Scientist: The surface this antibody Fv covers, on a bacterial YlxR family protein, combines a charged helix with strands and loops bearing exposed hydrophobic side chains.

The target is: MLENYKKIERLCIVCRKKKSKGDLIRITRTPDGLVKIDLFKKLPGRGAYICSTIDCISKLKREDSLAYALKTKINREQFAEIKRELESLLERGDVKGESL

The starting binder is: VH: QVQLVESGAEVKKPGSSVKVSCKASGGSLNYHFISWVRQAPGRGLEWMGRFFPIYGMANYAQNFPGRVTITADKSTSTVYMELRSLTSDDTAVYYCARDDYVRGLDVWGQGTMVTVSS VL: AIRMTQSPSTLSASVGDRVTITCRASQTIKRLLAWYQQKPGKAPKLLIYDASRLQSGVPSRFSGSGSGTEFTLTISSLQPDDFATYYCQQYRQPKPYTFGQGTRLEIK

Here is the predicted structure of the unmutated complex.
């Protein structure tokens, strides 16, 4: 039972490798049009997934990766903010314990 | 531009409760932690707790044991802070703030003065 | 709880001065530190997050530095509008989140 929920896989929008959903960071476009990191993978809306690694996060592109995956426009300021959020999550070392 | 609007000032008797509301204009609070911070006259800032409406998750400061409850009405995008068993030491301005995980408290309400006196 | 200690408690300076306010954490908070400005009768305003990142709309004369347990807020050339009380805040642990006691900046 517990093993099965960890076998849900998604593609990273940067490296295009399949990973367990638990090993990926979810970015969502909410029904209200807000683009944000979904820390607990429970927010509604269209999702995009990225590896929690500096390699994938540093290579994230605004148009070809994130905007494409979320099917929405993302301006440069929004994108810069999302990249800073991803970097902060790496710095915190998977903040689930801290935020929970 | 998101703005947070809080309910009006209140005068309360010791032993009673107060419930302060916080509503967003130009956005929604449902997808964010909302923190409550208070400031006694002439004093510093004191964090009380936070709540994330969609996740239903809360953290409370331990110096308010069992006295603080933060709730939300997701349909109106309104967050509430209830403080029970009031004493005169609870006289303060009560702020709600959007708690951006990365950026800290990035948007603040105007504050609600709560005065507790006999 | 993580204690945050600011120094000095009060600082007097002239327009044009470079001023520095220090904040120390009782244990590492990595870079999860914010600086707020509060003017009398107003809500606090976010200036700096992630120790050194400037919030949108904040003048570039404000800067932050530090990591771990020691942090600074610097105003490179003090302006009359900068008269206020300044607070640091750790947001690494909501057990609870904690603020420094504040630094009141007085303009001579």
């Amino acid at each position: 039972m517990l093993e099965n929920y960890k076998k849900i896989e998604r593609l990273c929008i940067v490296c295009r490798k399949k990973k367990s959903k638990g090993d990926l960071i979810r970015i969502t476009r909410t029904p209200d049009g807000l683009v944000k990191i979904d820390l607990f993978k429970k927010l509604p809306g269209r999702g995009a997934y990225i590896c929690s690694t500096i390699d994938c996060i540093s290579k994230l592109k605004r148009e070809d990766s994130l905007a494409y995956a979320l099917k929405t426009k993302i301006n440069r300021e929004q994108f810069a903010e999302i990249k800073r959020e991803l970097e902060s999550l790496l710095e915190r070392g998977d903040v689930k314990g801290e935020s929970l | 531009q998101v703005q947070l609007v809080e309910s009006g000032a209140e005068v309360k008797k010791p032993g009673s409760s107060v419930k302060v509301s916080c509503k967003a204009s130009g956005g929604s609070l449902n997808y964010h932690f909302i923190s409550w911070v208070r400031q006694a006259p002439g004093r510093g800032l004191e964090w009380m707790g936070r709540f994330f409406p969609i996740y239903g998750m809360a953290n409370y400061a331990q110096n308010f044991p069992g006295r603080v409850t933060i709730t939300a009405d997701k349909s109106t995008s309104t967050v509430y802070m209830e403080l029970r068993s009031l004493t005169s030491d609870d006289t303060a301005v009560y702020y709600c703030a959007r708690d951006d995980y990365v950026r800290g408290l990035d948007v603040w309400g105007q504050g609600t003065m709560v005065t507790v006196s006999s | 709880a993580i204690r945050m200690t600011q120094s000095p408690s009060t600082l007097s300076a002239s327009v044009g001065d470079r001023v520095t306010i220090t904040c120390r954490a009782s244990q590492t908070i990595k870079r999860l530190l914010a600086w707020y400005q509060q003017k009398p009768g107003k809500a606090p305003k976010l200036l700096i997050y992630d120790a050194s990142r400037l919030q949108s709309g904040v003048p570039s004369r404000f800067s932050g530095s530090g990591s771990g347990t020691e942090f600074t807020l610097t105003i490179s050339s003090l302006q009359p509008d900068d008269f206020a009380t300044y607070y640091c805040q750790q947001y690494r642990q909501p057990k609870p989140y904690t603020f420094g006691q504040g630094t009141r900046l007085e303009i001579k």

Colleague: Every structure and binding effect here comes from computation, not measurement. Numbering runs sequentially along each chain. Binder residues carry HC or LC, for heavy or light chain; all others are the target's. Each step is compared with the parent, the best design so far.

Scientist: Does HC M57I favour or disfavour binding?

Colleague: It is predicted to do neither, so the parent stays. In CDR-H2, methionine rests against target F40 and L100. Isoleucine keeps only F40, suggesting that the L100 contact adds little here.

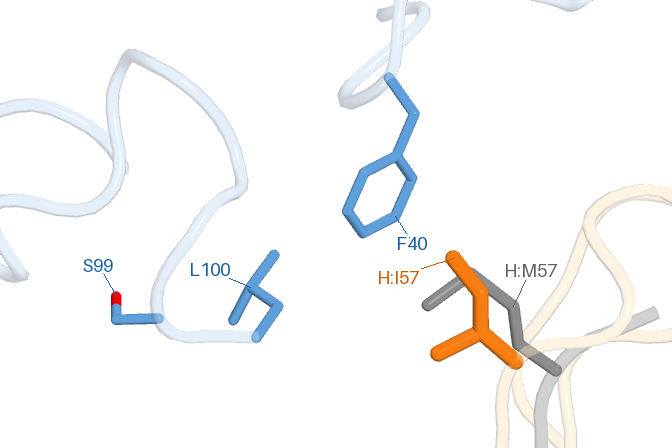
HC M57I with target F40, S99 and L100; old side chains are gray, new ones orange and target residues blue. Each close-up shows one of several predicted models, with close polar atoms joined by dashes; the text goes by what most predictions agree on, which may be fewer bonds.

Scientist: Is the LC Y49K variant a stronger binder?

Colleague: Yes, it is predicted to be stronger, and it becomes the parent. This framework tyrosine only grazes target R84, whereas lysine forms a salt bridge with E81 on the helix. Pairing opposite charges probably helps, and other light-chain residues gain contacts with target E91 and R92.

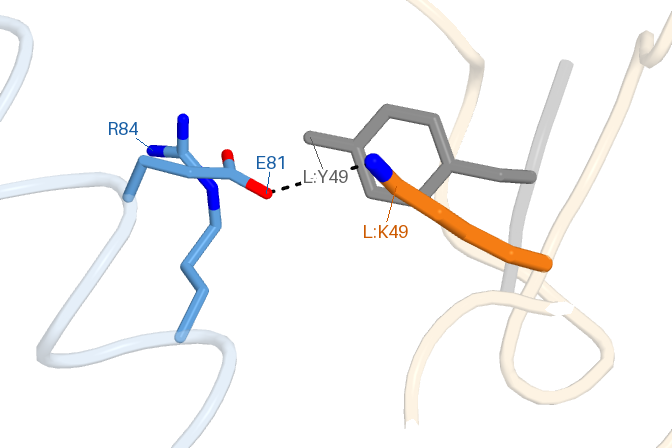
LC Y49K with target E81 and R84.

Scientist: Would HC Y101G count as an affinity-maturing change?

Colleague: No, it erodes predicted affinity and is dropped. The CDR-H3 tyrosine lies against target L39, L89, R92 and L100 and hydrogen-bonds to R92. Glycine has no side chain, so it probably leaves a gap between loop and helix.

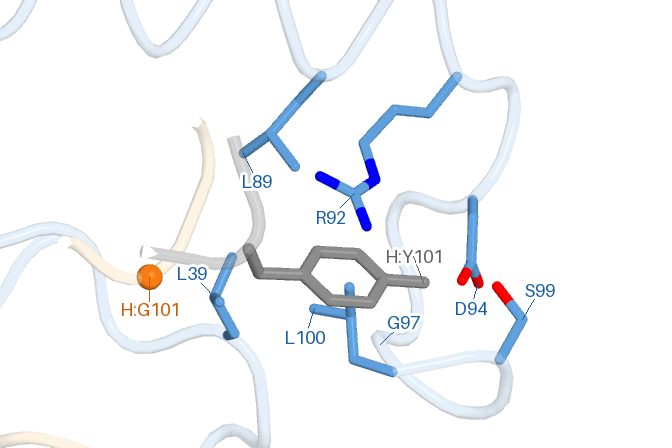
HC Y101G with target L39, L89, R92 and L100.

Scientist: True or false: HC F33L/V102Y weakens binding.

Colleague: True, modelled binding is far weaker, so the parent stands. In CDR-H1, leucine loses phenylalanine's contact with target F40. In CDR-H3, valine fits against E85, S88 and L89, while the bulkier tyrosine meets L39 and R92 instead. Either change could be responsible.

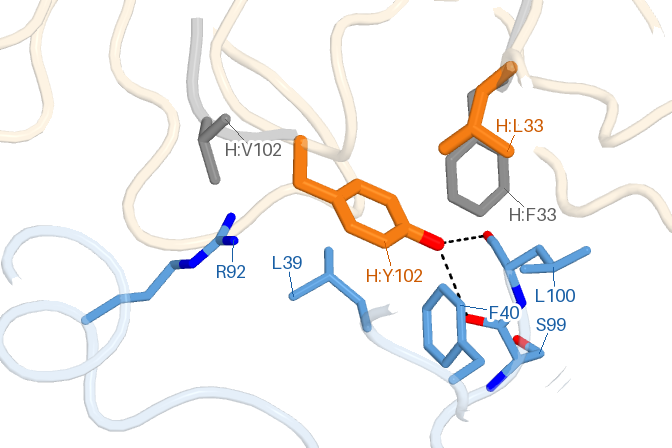
HC F33L/V102Y with target L39, F40 and R92, the old binder overlaid on the new pose.

Scientist: Does HC D100Y strengthen the hold on the target?

Colleague: No, computed binding weakens, and aspartate stays. This CDR-H3 position goes from no steady contact to touching target L34 and K36 and hydrogen-bonding to the V35 backbone. But HC I54, HC Y101 and HC V102 each lose packing, which may outweigh the gain.

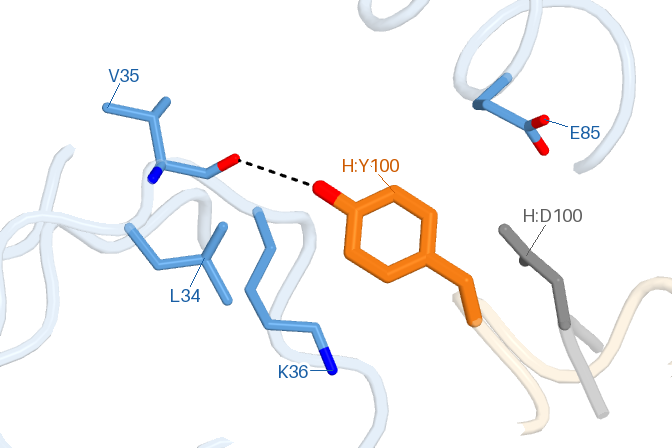
HC D100Y with target L34, V35, K36 and E85.

Scientist: Evaluate HC H32Y: better, worse or equivalent?

Colleague: A better binder by prediction, and the new parent. Histidine in CDR-H1 scarcely reaches target L34 and K36, while the larger tyrosine settles against both, a plausible source of the gain. HC Y101 also trades its contacts with L89 and R92 for hydrogen bonds to the backbone of I37 and L39.

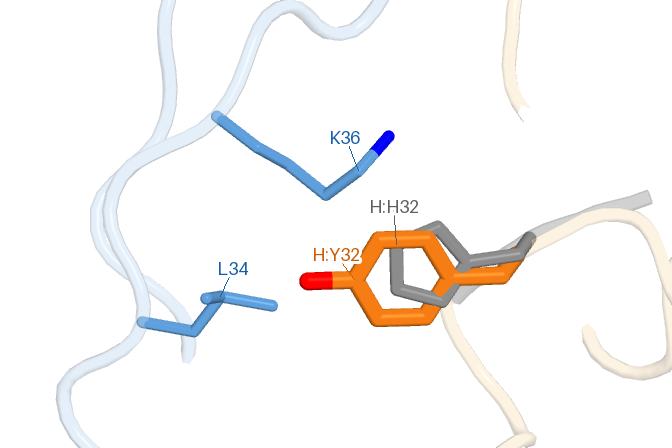
HC H32Y with target L34 and K36.

Scientist: Is binding favoured or disfavoured by LC Y91D/Q93F?

Colleague: Disfavoured, the predictions say, so neither is kept. In CDR-L3, aspartate retains the backbone hydrogen bond to target R92 and adds a salt bridge. Phenylalanine reaches F40 and L100, where glutamine has no steady partner. Losses elsewhere, including the hydrogen bond from HC Y55 to D38, may cost more.

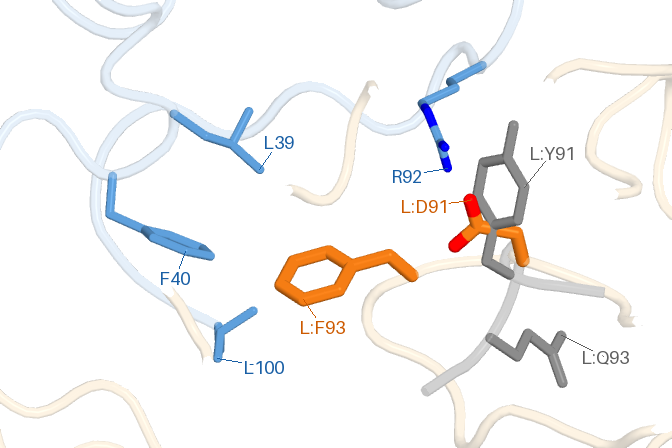
LC Y91D/Q93F with target F40, R92 and L100, the old binder overlaid on the new pose.

Scientist: Does LC R53Y/Q93F give a stronger binder?

Colleague: No, it is predicted to be much weaker and is set aside. In CDR-L2, tyrosine gives up arginine's salt bridge to target E81 and lies along R84, S88 and E91. Phenylalanine again meets F40 and L100. The binder shifts position, losing heavy-chain hydrogen bonds to K36 and D38, though this step cannot say which change is the cause.

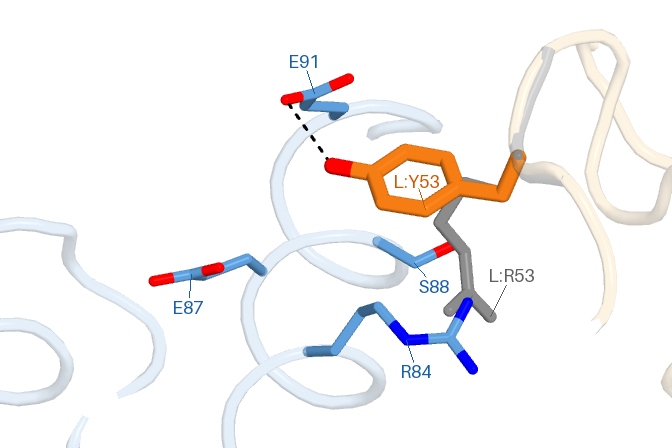
LC R53Y with target R84, S88 and E91, the old binder overlaid on the new pose.

Scientist: Would LC L32G mature affinity?

Colleague: No, predicted affinity stays flat, and the parent remains. Removing this CDR-L1 leucine nearly ends its contact with target R92. However, LC D50 gains a salt bridge to that arginine and LC Y91 leans against it, perhaps compensating.

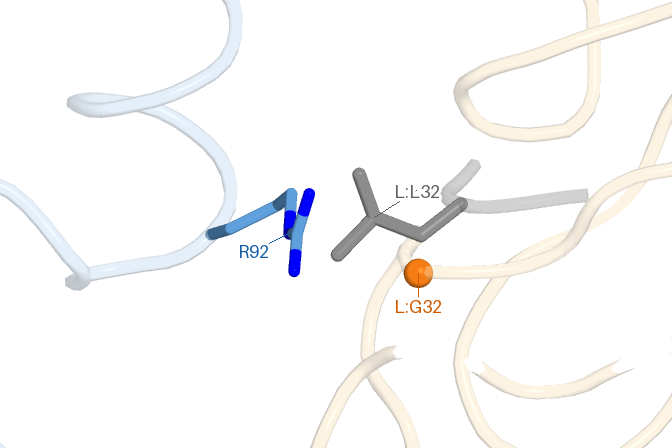
LC L32G with target R92.

Scientist: True or false: LC L32A/R53Y makes a weaker binder.

Colleague: False, it is predicted to bind more strongly, and both changes enter the parent. Alanine largely lets go of target R92. Tyrosine loses the E81 salt bridge but stays against R84 without arginine's positive charge, and HC V102 gains a backbone hydrogen bond to R84. Relieving that repulsion may help, but neither change is tested alone.

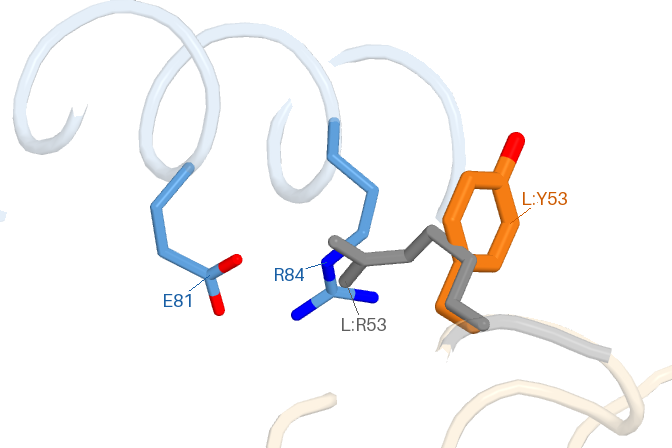
LC R53Y with target E81 and R84.

Scientist: Does LC Q93F alone tighten the hold?

Colleague: No, modelled binding gets weaker, so glutamine stays. Phenylalanine adds contacts with target F40 and V95, but LC Y91 and LC R92 lose their hydrogen bonds with target R92. The ring may unsettle its CDR-L3 neighbours, and it may also contribute to both earlier losses involving it.

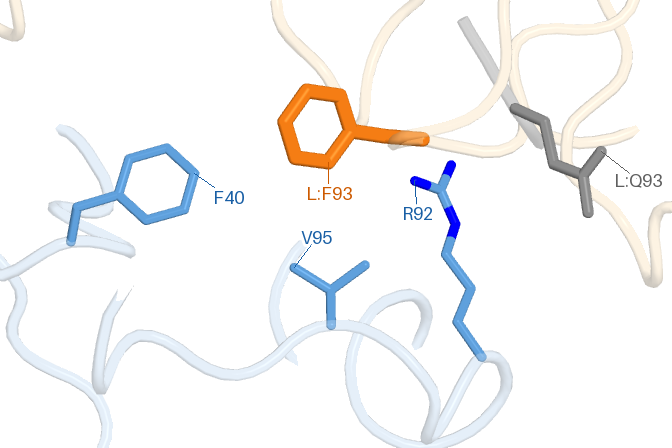
LC Q93F with target F40, R92 and V95, the old binder overlaid on the new pose.

Scientist: Is HC R50K better, worse or equivalent?

Colleague: Equivalent in predicted binding, leaving the parent as it is. Both positive side chains only brush target L100 from CDR-H2, so little seems to be at stake in the swap.

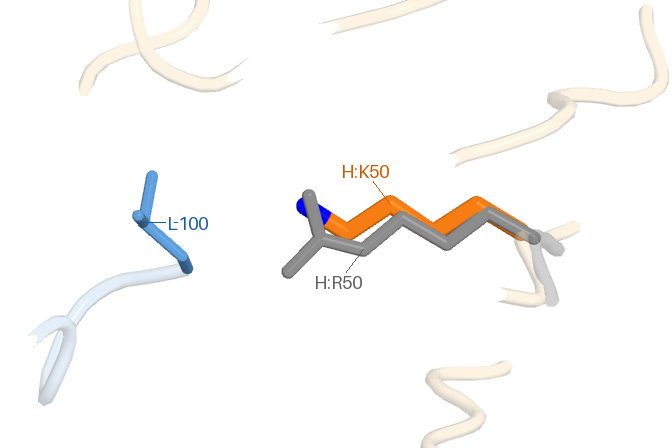
HC R50K with target L100.

Scientist: Does HC Y31L favour or disfavour binding?

Colleague: It strongly disfavours predicted binding and is dropped. The CDR-H1 tyrosine spans target T30, D32, L34, K36 and P44, hydrogen-bonding to D32. Leucine keeps the backbone hydrogen bond to K36 but nestles only against T30 and L43. This site appears to suit a broad ring with a polar tip.

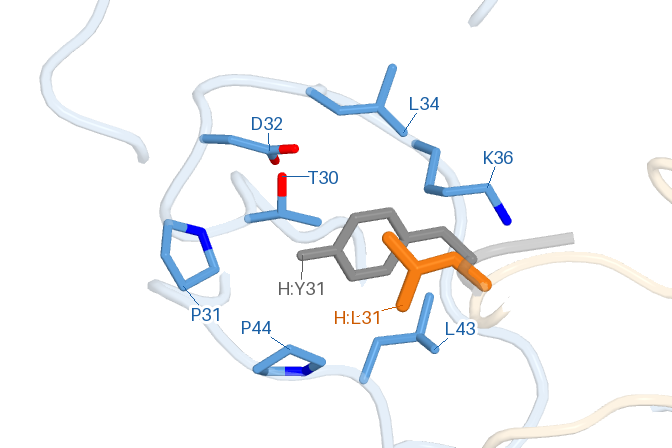
HC Y31L with target T30, D32, L34, K36, L43 and P44.

Scientist: Is the HC Y31I/F52L variant stronger?

Colleague: No, it is computed to be far weaker, and the parent stands. Isoleucine reaches only target K36 and L43, forfeiting most of tyrosine's contacts. In CDR-H2, leucine loses phenylalanine's contact with L43. The previous step makes the missing tyrosine a likely contributor, though the effects are not separated here.

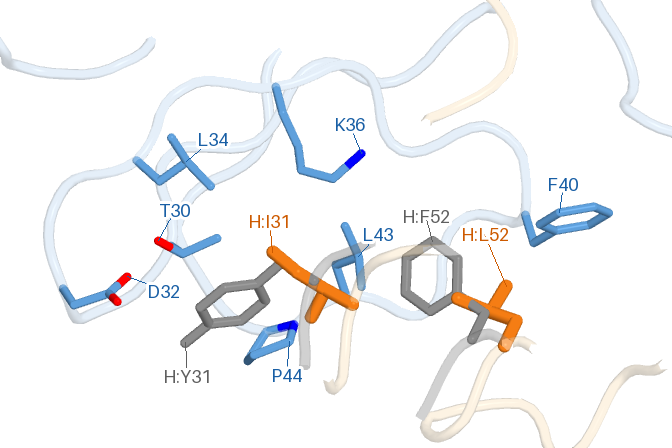
HC Y31I/F52L with target T30, D32, K36 and L43.

Scientist: Would HC Y32R/Y101K be affinity-maturing?

Colleague: No, expected affinity falls sharply, so both tyrosines stay. In the parent they cover target L34, K36, I37 and L39. Flexible, charged chains may replace those rings poorly, but the variant cannot be placed reliably on the target, so its contacts are unknown.

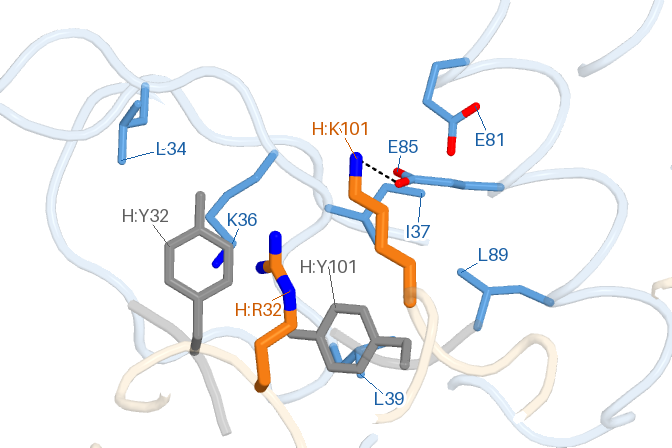
HC Y32R/Y101K with target L34, K36, I37 and L39.

Scientist: True or false: HC F52V/LC P94D weakens binding.

Colleague: True, by a large predicted margin, and neither is kept. Valine loses the ring's contact with target L43, as does nearby HC I54. In CDR-L3, proline sits against L100, whereas aspartate merely skims S99. Lost hydrophobic packing at either site could explain it.

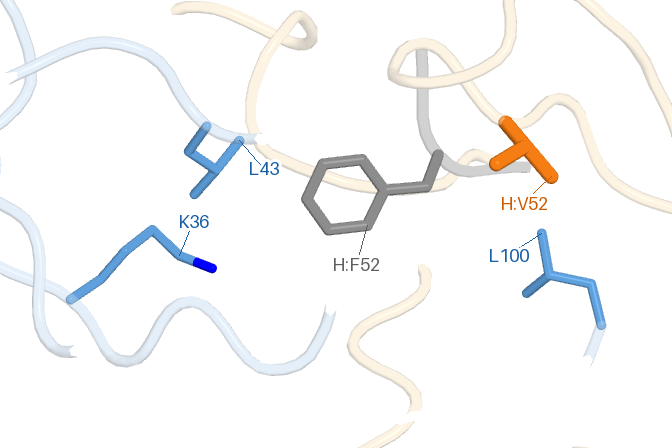
HC F52V with target K36, L43 and L100.

Scientist: Which design is best overall?

Colleague: The one carrying HC H32Y and LC L32A/Y49K/R53Y. It is predicted to bind far better than the start, with a confidently modelled interface.

Its sequence is: VH: QVQLVESGAEVKKPGSSVKVSCKASGGSLNYYFISWVRQAPGRGLEWMGRFFPIYGMANYAQNFPGRVTITADKSTSTVYMELRSLTSDDTAVYYCARDDYVRGLDVWGQGTMVTVSS VL: AIRMTQSPSTLSASVGDRVTITCRASQTIKRALAWYQQKPGKAPKLLIKDASYLQSGVPSRFSGSGSGTEFTLTISSLQPDDFATYYCQQYRQPKPYTFGQGTRLEIK

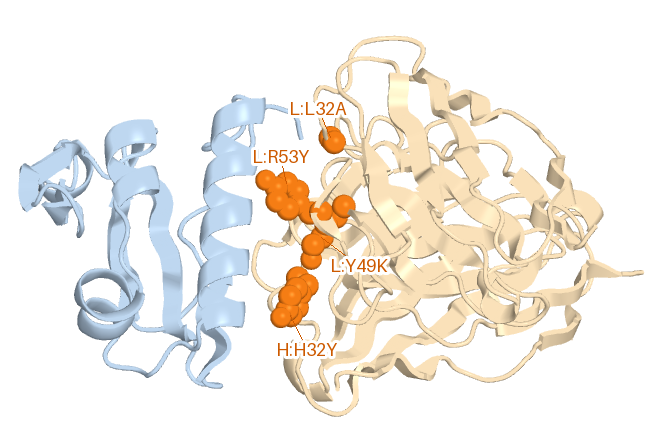
The final complex, with the target pale blue, the binder pale orange and side chains that differ from the start as orange spheres.

Scientist: So what does this target want from a binder?

Colleague: Over the strands and loops, the predictions favour aromatics: HC Y31 and HC Y32 around target L34 and K36, HC F52 on L43, HC Y55 by D38 and F40, and HC Y101 hydrogen-bonding to the backbone of I37 and L39.

Along the helix, they favour matched charges, with LC K49 and HC R103 at target E81 and LC D50 at R84. Compact HC V102 and neutral LC Y53, adopted together with LC A32, add packing there.

They argue against trading the contacting heavy-chain rings for smaller or charged side chains, and against tyrosine at HC 100 or phenylalanine at LC 93, where new contacts come at the expense of existing ones.